User: The target is a bacterial lysozyme.

Target sequence: MKASNQLIVKIKEFEGLRLRAYRDSGGKPTIGYGHTLGVKMGQRITERQAEEMLEQDLWVAGRFPNTMKAIDTQGKYDAVVSFIFNLGVGNFKRSTLYRRILHHAPDRLIQAEFRRWVHSGGKVLPGLVKRREWEARRWVE

Starting antibody Fv, with heavy (HC) and light (LC) chains each numbered sequentially: VH: QVQLQQSGAELVRPGTSVKVSCKASGYTFTFDFIEWIKQRPGQGLEWIGVIVLLAGGANYNEKFRVKATLTADKSSSTAYMQLSSLTSDDSAVYFCARQLFLYWGQGTLVTVSA VL: DIVMTQAAPSVPVTPGESVSISCRSSKSLLTVFGSSFLFWFLQRPGQSPQVLIYRASRRASGVPDRFSGSGSGTAFTLRISRVEAEDVGVYYCMQAIEVHYTFGSGTRLEIK

Advisor: All structures and binding effects here are computed estimates, untested by experiment.

User: HC V52, in CDR-H2, rests against target F64. What does V52F do?

Advisor: It is predicted to be helpful and becomes the incumbent. The ring reaches target R63 and T67 as well as F64, probably covering surface that valine leaves open.

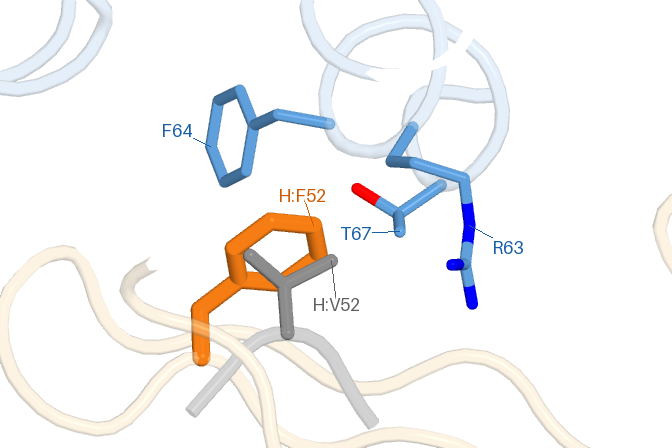
HC V52F beside target R63, F64 and T67, with the old side chain gray, the new one orange and target residues blue. These views use one predicted model apiece and draw its polar contacts as dashes; some don't hold up in repeat predictions, and the text doesn't count them.

User: LC R58, in CDR-L2, forms a salt bridge with target E52 and lies near target R48. What about R58I?

Advisor: Predicted affinity increases, so this change is carried forward. Isoleucine packs against E52. Removing a positive charge near R48 may outweigh losing the salt bridge.

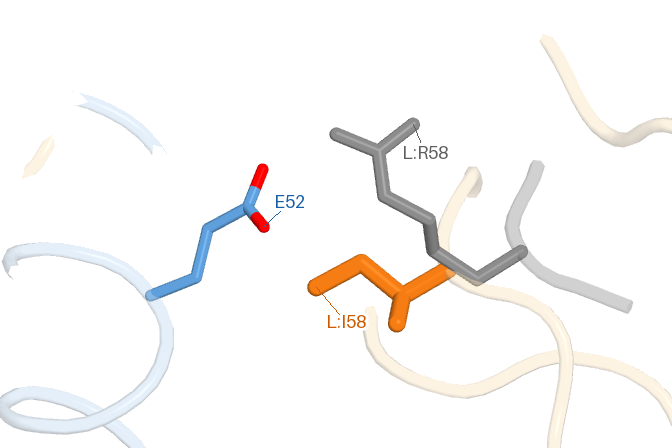
LC R58I beside target E52.

User: Consider HC F52Y, HC L54Q and LC R55P together. HC F52 contacts target R63, F64 and T67, and HC L54 grazes K93. LC R55 forms a salt bridge with target E55 and hydrogen bonds to Q56 and the E52 backbone.

Advisor: The variant is predicted to bind far more weakly. Tyrosine hydrogen bonds to the target backbone at R63 and F64 but leaves T67, glutamine meets K93, and proline makes no lasting contact. Losing the arginine's polar network is a plausible cause, though no change is isolated.

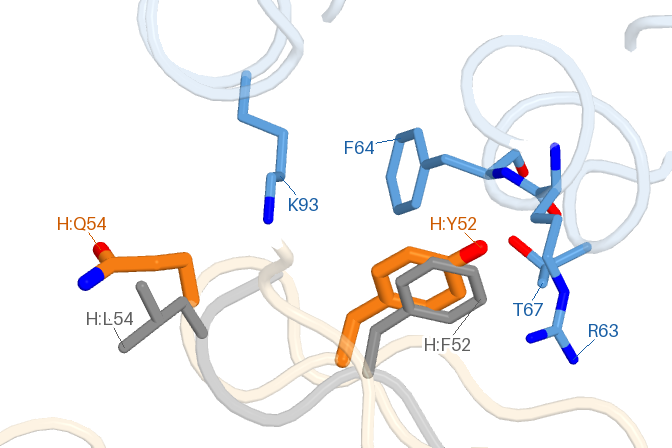
HC F52Y and L54Q beside target R63, F64, T67 and K93.

User: What if HC F52, on that same R63, F64 and T67 patch, becomes tryptophan?

Advisor: F52W brings a predicted loss. It keeps target R63 and F64 but loses T67, and HC A55 comes off F64. The larger ring probably fits the patch less well.

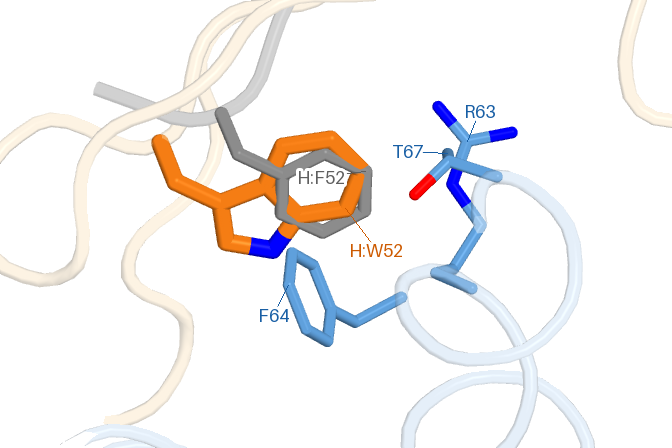
HC F52W beside target R63, F64 and T67.

User: LC F37, in CDR-L1, lies against target E55 and W59. How does F37G fare?

Advisor: The predicted effect is strongly negative. Glycine has no steady contact, and LC F39 also leaves target W59. Removing the ring likely opens a gap beside that tryptophan.

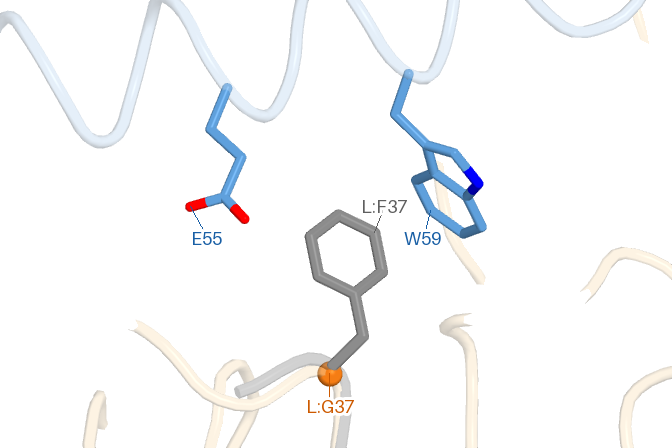
LC F37G beside target E55 and W59.

User: Take LC F33L, I97F and Y101F together. In CDR-L1, F33 touches target I8, E51, L54, E55 and L58. In CDR-L3, I97 brushes target K2, while Y101 packs against and hydrogen bonds to W59 and R63.

Advisor: This variant is predicted to bind more tightly and becomes the incumbent. LC L33 keeps target I8, L54 and E55, and its backbone hydrogen bonds to R48. LC F97 rests on K2, and LC F101 keeps its packing without the hydrogen bonds. HC F33 and LC A96 gain contacts with target W59, while LC R55 loses its salt bridge. Better nonpolar fit may explain the gain, but the credit belongs to the set.

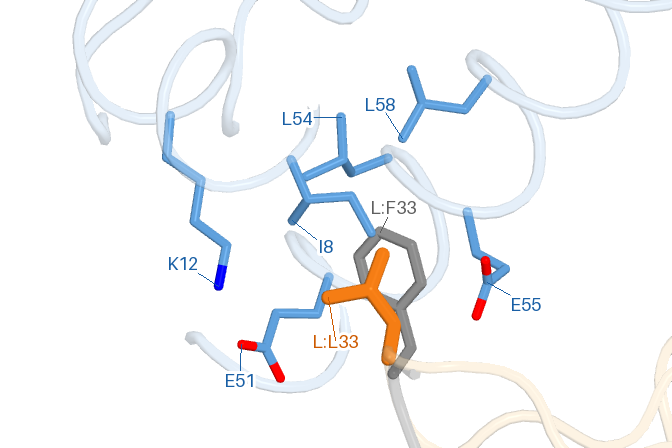
LC F33L beside target I8, K12, E51, L54, E55 and L58.

User: What about HC T30D, HC F33I and LC F37W? In CDR-H1, T30 touches target L37, and F33 covers W59, V60 and R63. LC F37 sits on target E55 and W59.

Advisor: Predicted affinity decreases. Aspartate contacts target G88 and V89 and hydrogen bonds to the V89 and G90 backbone. Tryptophan adds a hydrogen bond to E55, but isoleucine only skims W59 and R63. That thinner packing may outweigh the new bonds, although this variant cannot separate the effects.

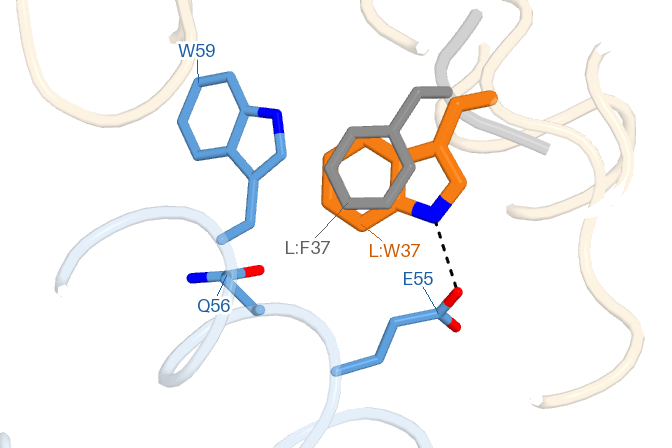
LC F37W beside target E55, Q56 and W59.

User: HC L100, in CDR-H3, packs against target Q56 and W59. What happens with L100F?

Advisor: It is predicted to be harmful. Phenylalanine touches the same residues, and LC S35 loses its packing against target E55. The contacts offer no clear explanation.

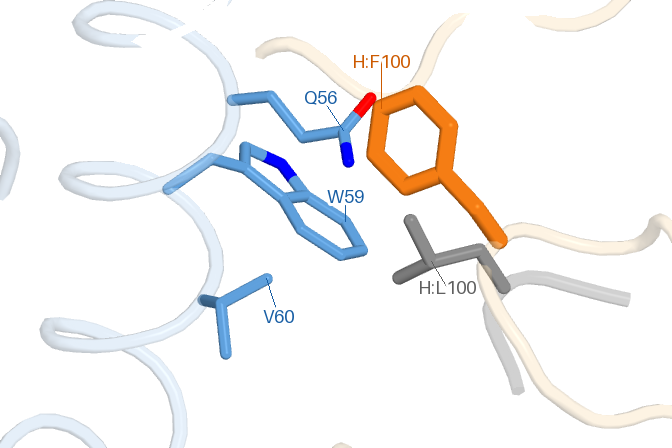
HC L100F beside target Q56, W59 and V60.

User: HC A58, in CDR-H2, only grazes target T67. And A58S?

Advisor: Predicted affinity is essentially unchanged, and the incumbent stays. Serine is just as marginal against T67, so its hydroxyl apparently finds little to do.

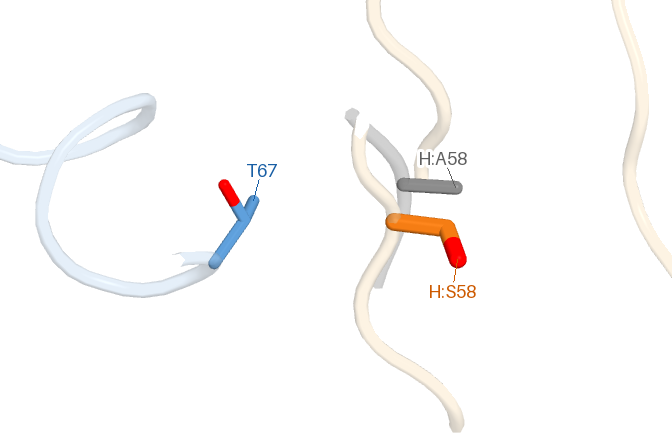
HC A58S beside target T67.

User: HC L54, in the same loop, makes faint contact with target K93. What does L54E do?

Advisor: It is predicted to be harmless, with no gain to keep. Glutamate could pair with lysine, but the contact stays faint and no salt bridge appears.

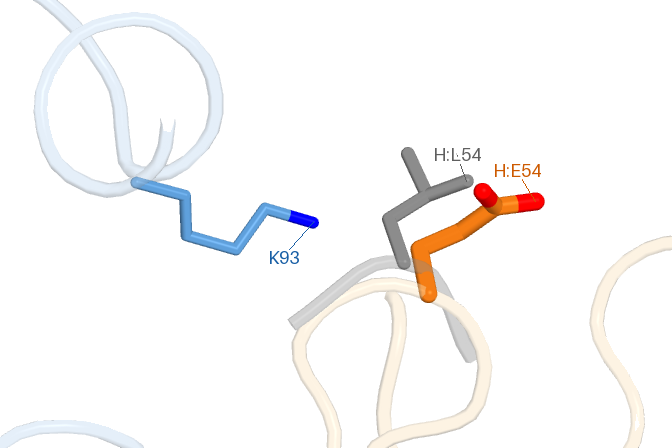
HC L54E beside target K93.

User: And HC L54T, replacing that same leucine near target K93?

Advisor: The predicted effect is neutral. Threonine also just brushes K93. With nonpolar, acidic and small polar residues faring alike, this side chain probably contributes little.

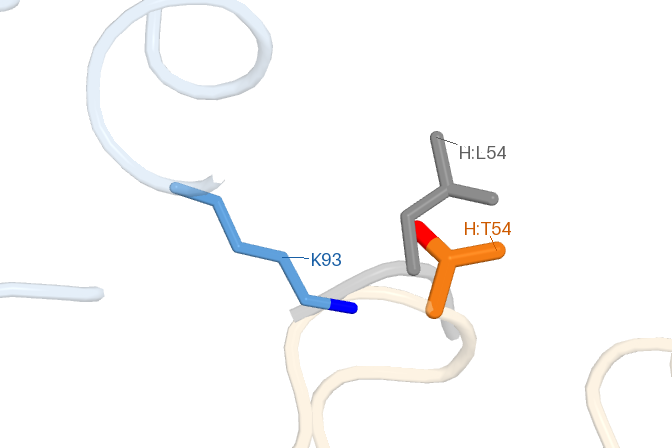
HC L54T beside target K93.

User: HC T30 leans on target L37. How about T30S?

Advisor: The variant is predicted to bind about as tightly, so threonine stays. Serine, lacking the methyl group, hardly reaches L37, which suggests this contact matters little.

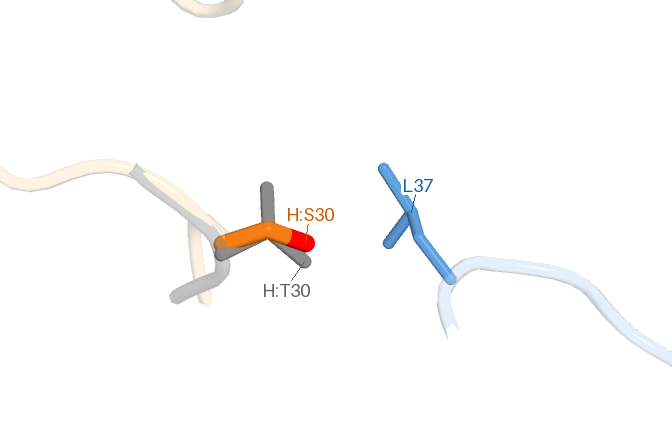
HC T30S beside target L37.

User: LC L33 packs against target I8, L54 and E55, with a backbone hydrogen bond to R48. What follows from L33N?

Advisor: A large predicted loss. Asparagine hydrogen bonds to E55 but gives up I8 and L54, and LC V32 leaves I8 too. Although similar in size to leucine, a polar amide probably suits this hydrophobic patch poorly.

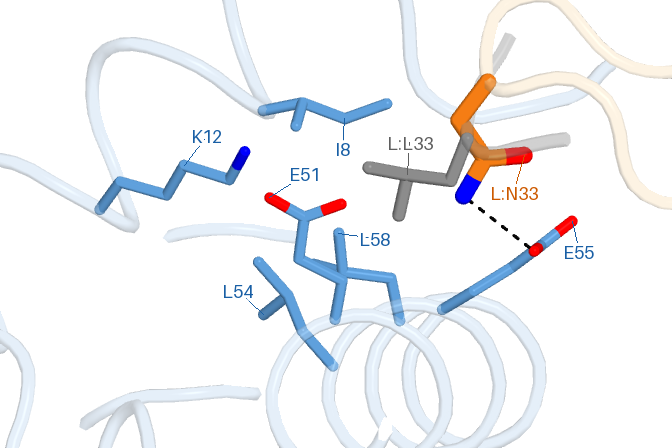
LC L33N beside target I8, K12, E51, L54, E55 and L58.

User: LC F97 rests on target K2. What if F97I restores the starting residue?

Advisor: Predicted affinity holds steady, and the incumbent keeps phenylalanine. Isoleucine also packs against K2. The earlier joint gain therefore probably owes more to LC F33L, LC Y101F or both.

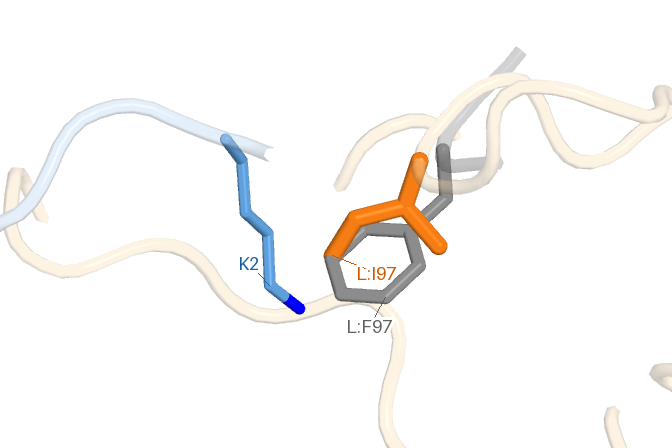
LC F97I beside target K2.

User: LC I58 sits against target E52. What about I58V?

Advisor: It is predicted to be harmless but no improvement. Valine scarcely reaches E52, supporting the idea that R58I helped more by removing arginine than by adding packing.

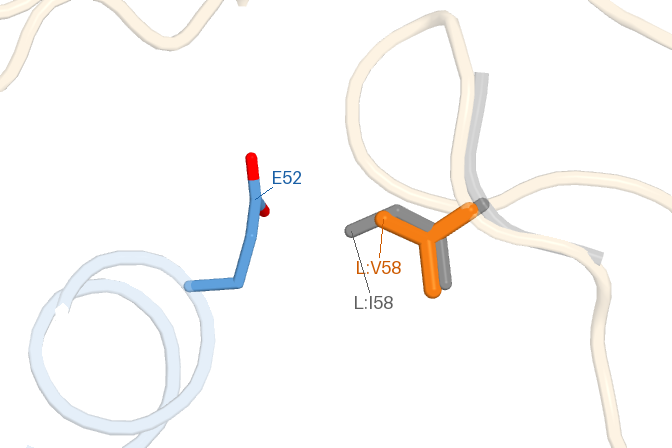
LC I58V beside target E52.

User: HC F33 covers target W59, V60 and R63. How does F33I fare alone?

Advisor: Predicted affinity decreases sharply. Isoleucine retains only R63, and contacts elsewhere loosen, including LC L33 with target L54. A broad, flat ring seems necessary to span this surface. The change may also explain the loss in the earlier variant containing it.

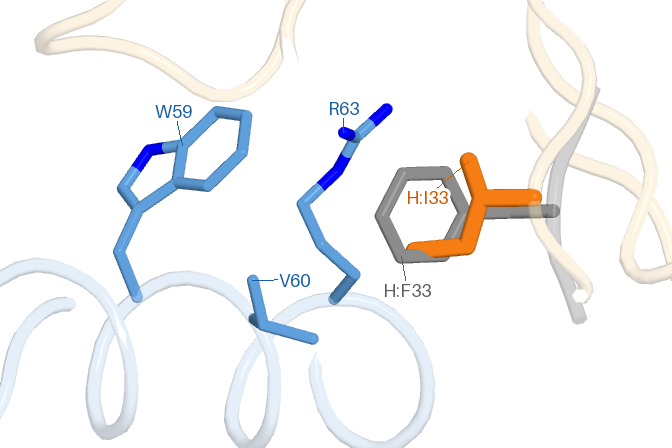
HC F33I beside target W59, V60 and R63.

User: Consider HC F31L, LC S35E and LC I58H. HC F31 touches target L37 and V60, LC S35 hydrogen bonds to target R48 and E55, and LC I58 contacts E52.

Advisor: Together they are predicted to be very harmful. Leucine loses L37 and barely reaches V60, while histidine still meets E52. Glutamate forms a salt bridge with R48 but presses against the acidic E52 and E55. Charge repulsion and lost packing could both contribute, and neither is isolated.

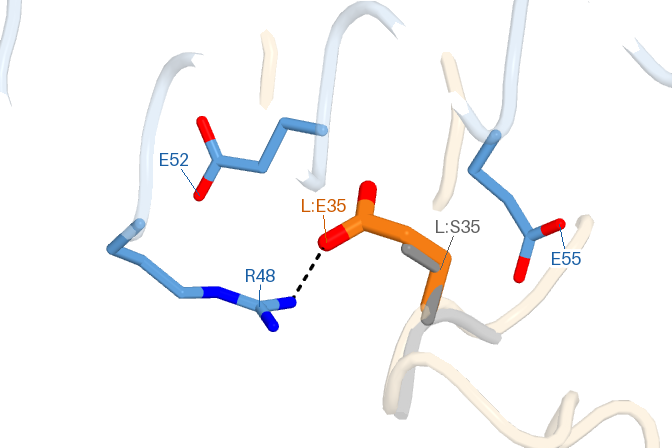
LC S35E beside target R48, E52 and E55.

User: Which design is best overall?

Advisor: The incumbent carries HC V52F and LC F33L, R58I, I97F and Y101F, and is predicted to bind far more tightly than the start.

Final sequence: VH: QVQLQQSGAELVRPGTSVKVSCKASGYTFTFDFIEWIKQRPGQGLEWIGVIFLLAGGANYNEKFRVKATLTADKSSSTAYMQLSSLTSDDSAVYFCARQLFLYWGQGTLVTVSA VL: DIVMTQAAPSVPVTPGESVSISCRSSKSLLTVLGSSFLFWFLQRPGQSPQVLIYRASIRASGVPDRFSGSGSGTAFTLRISRVEAEDVGVYYCMQAFEVHFTFGSGTRLEIK

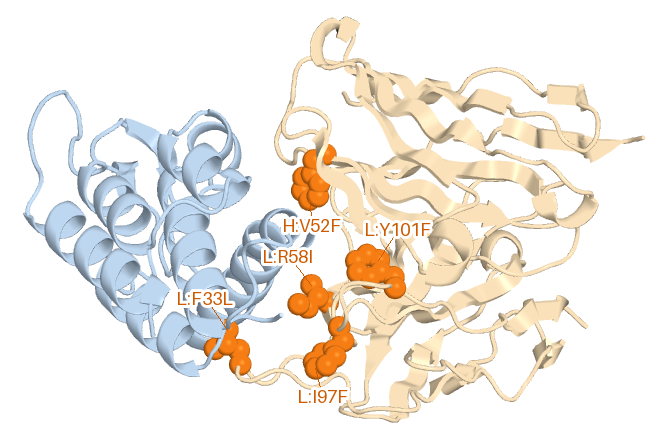
The final complex, with the target pale blue, the binder pale orange and side chains that differ from the start as orange spheres.

User: What does this target want from a binder?

Advisor: The predictions favor well-fitted nonpolar cover over the target helix running from E55 to T67. Phenylalanine suits HC 33 over W59, V60 and R63, HC 52 over R63, F64 and T67, and LC 37 over E55 and W59. Leucine suits HC 100 beside target W59 and LC 33 against I8 and L54. An uncharged aliphatic residue serves at LC 58.

The modeled interface also retains LC F101 on target W59 and R63, the HC E35 salt bridge to R63, and hydrogen bonds from LC T31 and S35 to E55, though none is tested alone. HC 30, 54 and 58 and LC 97 tolerate the single changes tried.

The predictions argue against removing the rings at HC 33 or LC 37, enlarging HC 52 to tryptophan or HC 100 to phenylalanine, and placing a polar side chain at LC 33 or arginine at LC 58. Proline at LC 55 and glutamate at LC 35 are suspect, but only from combined changes.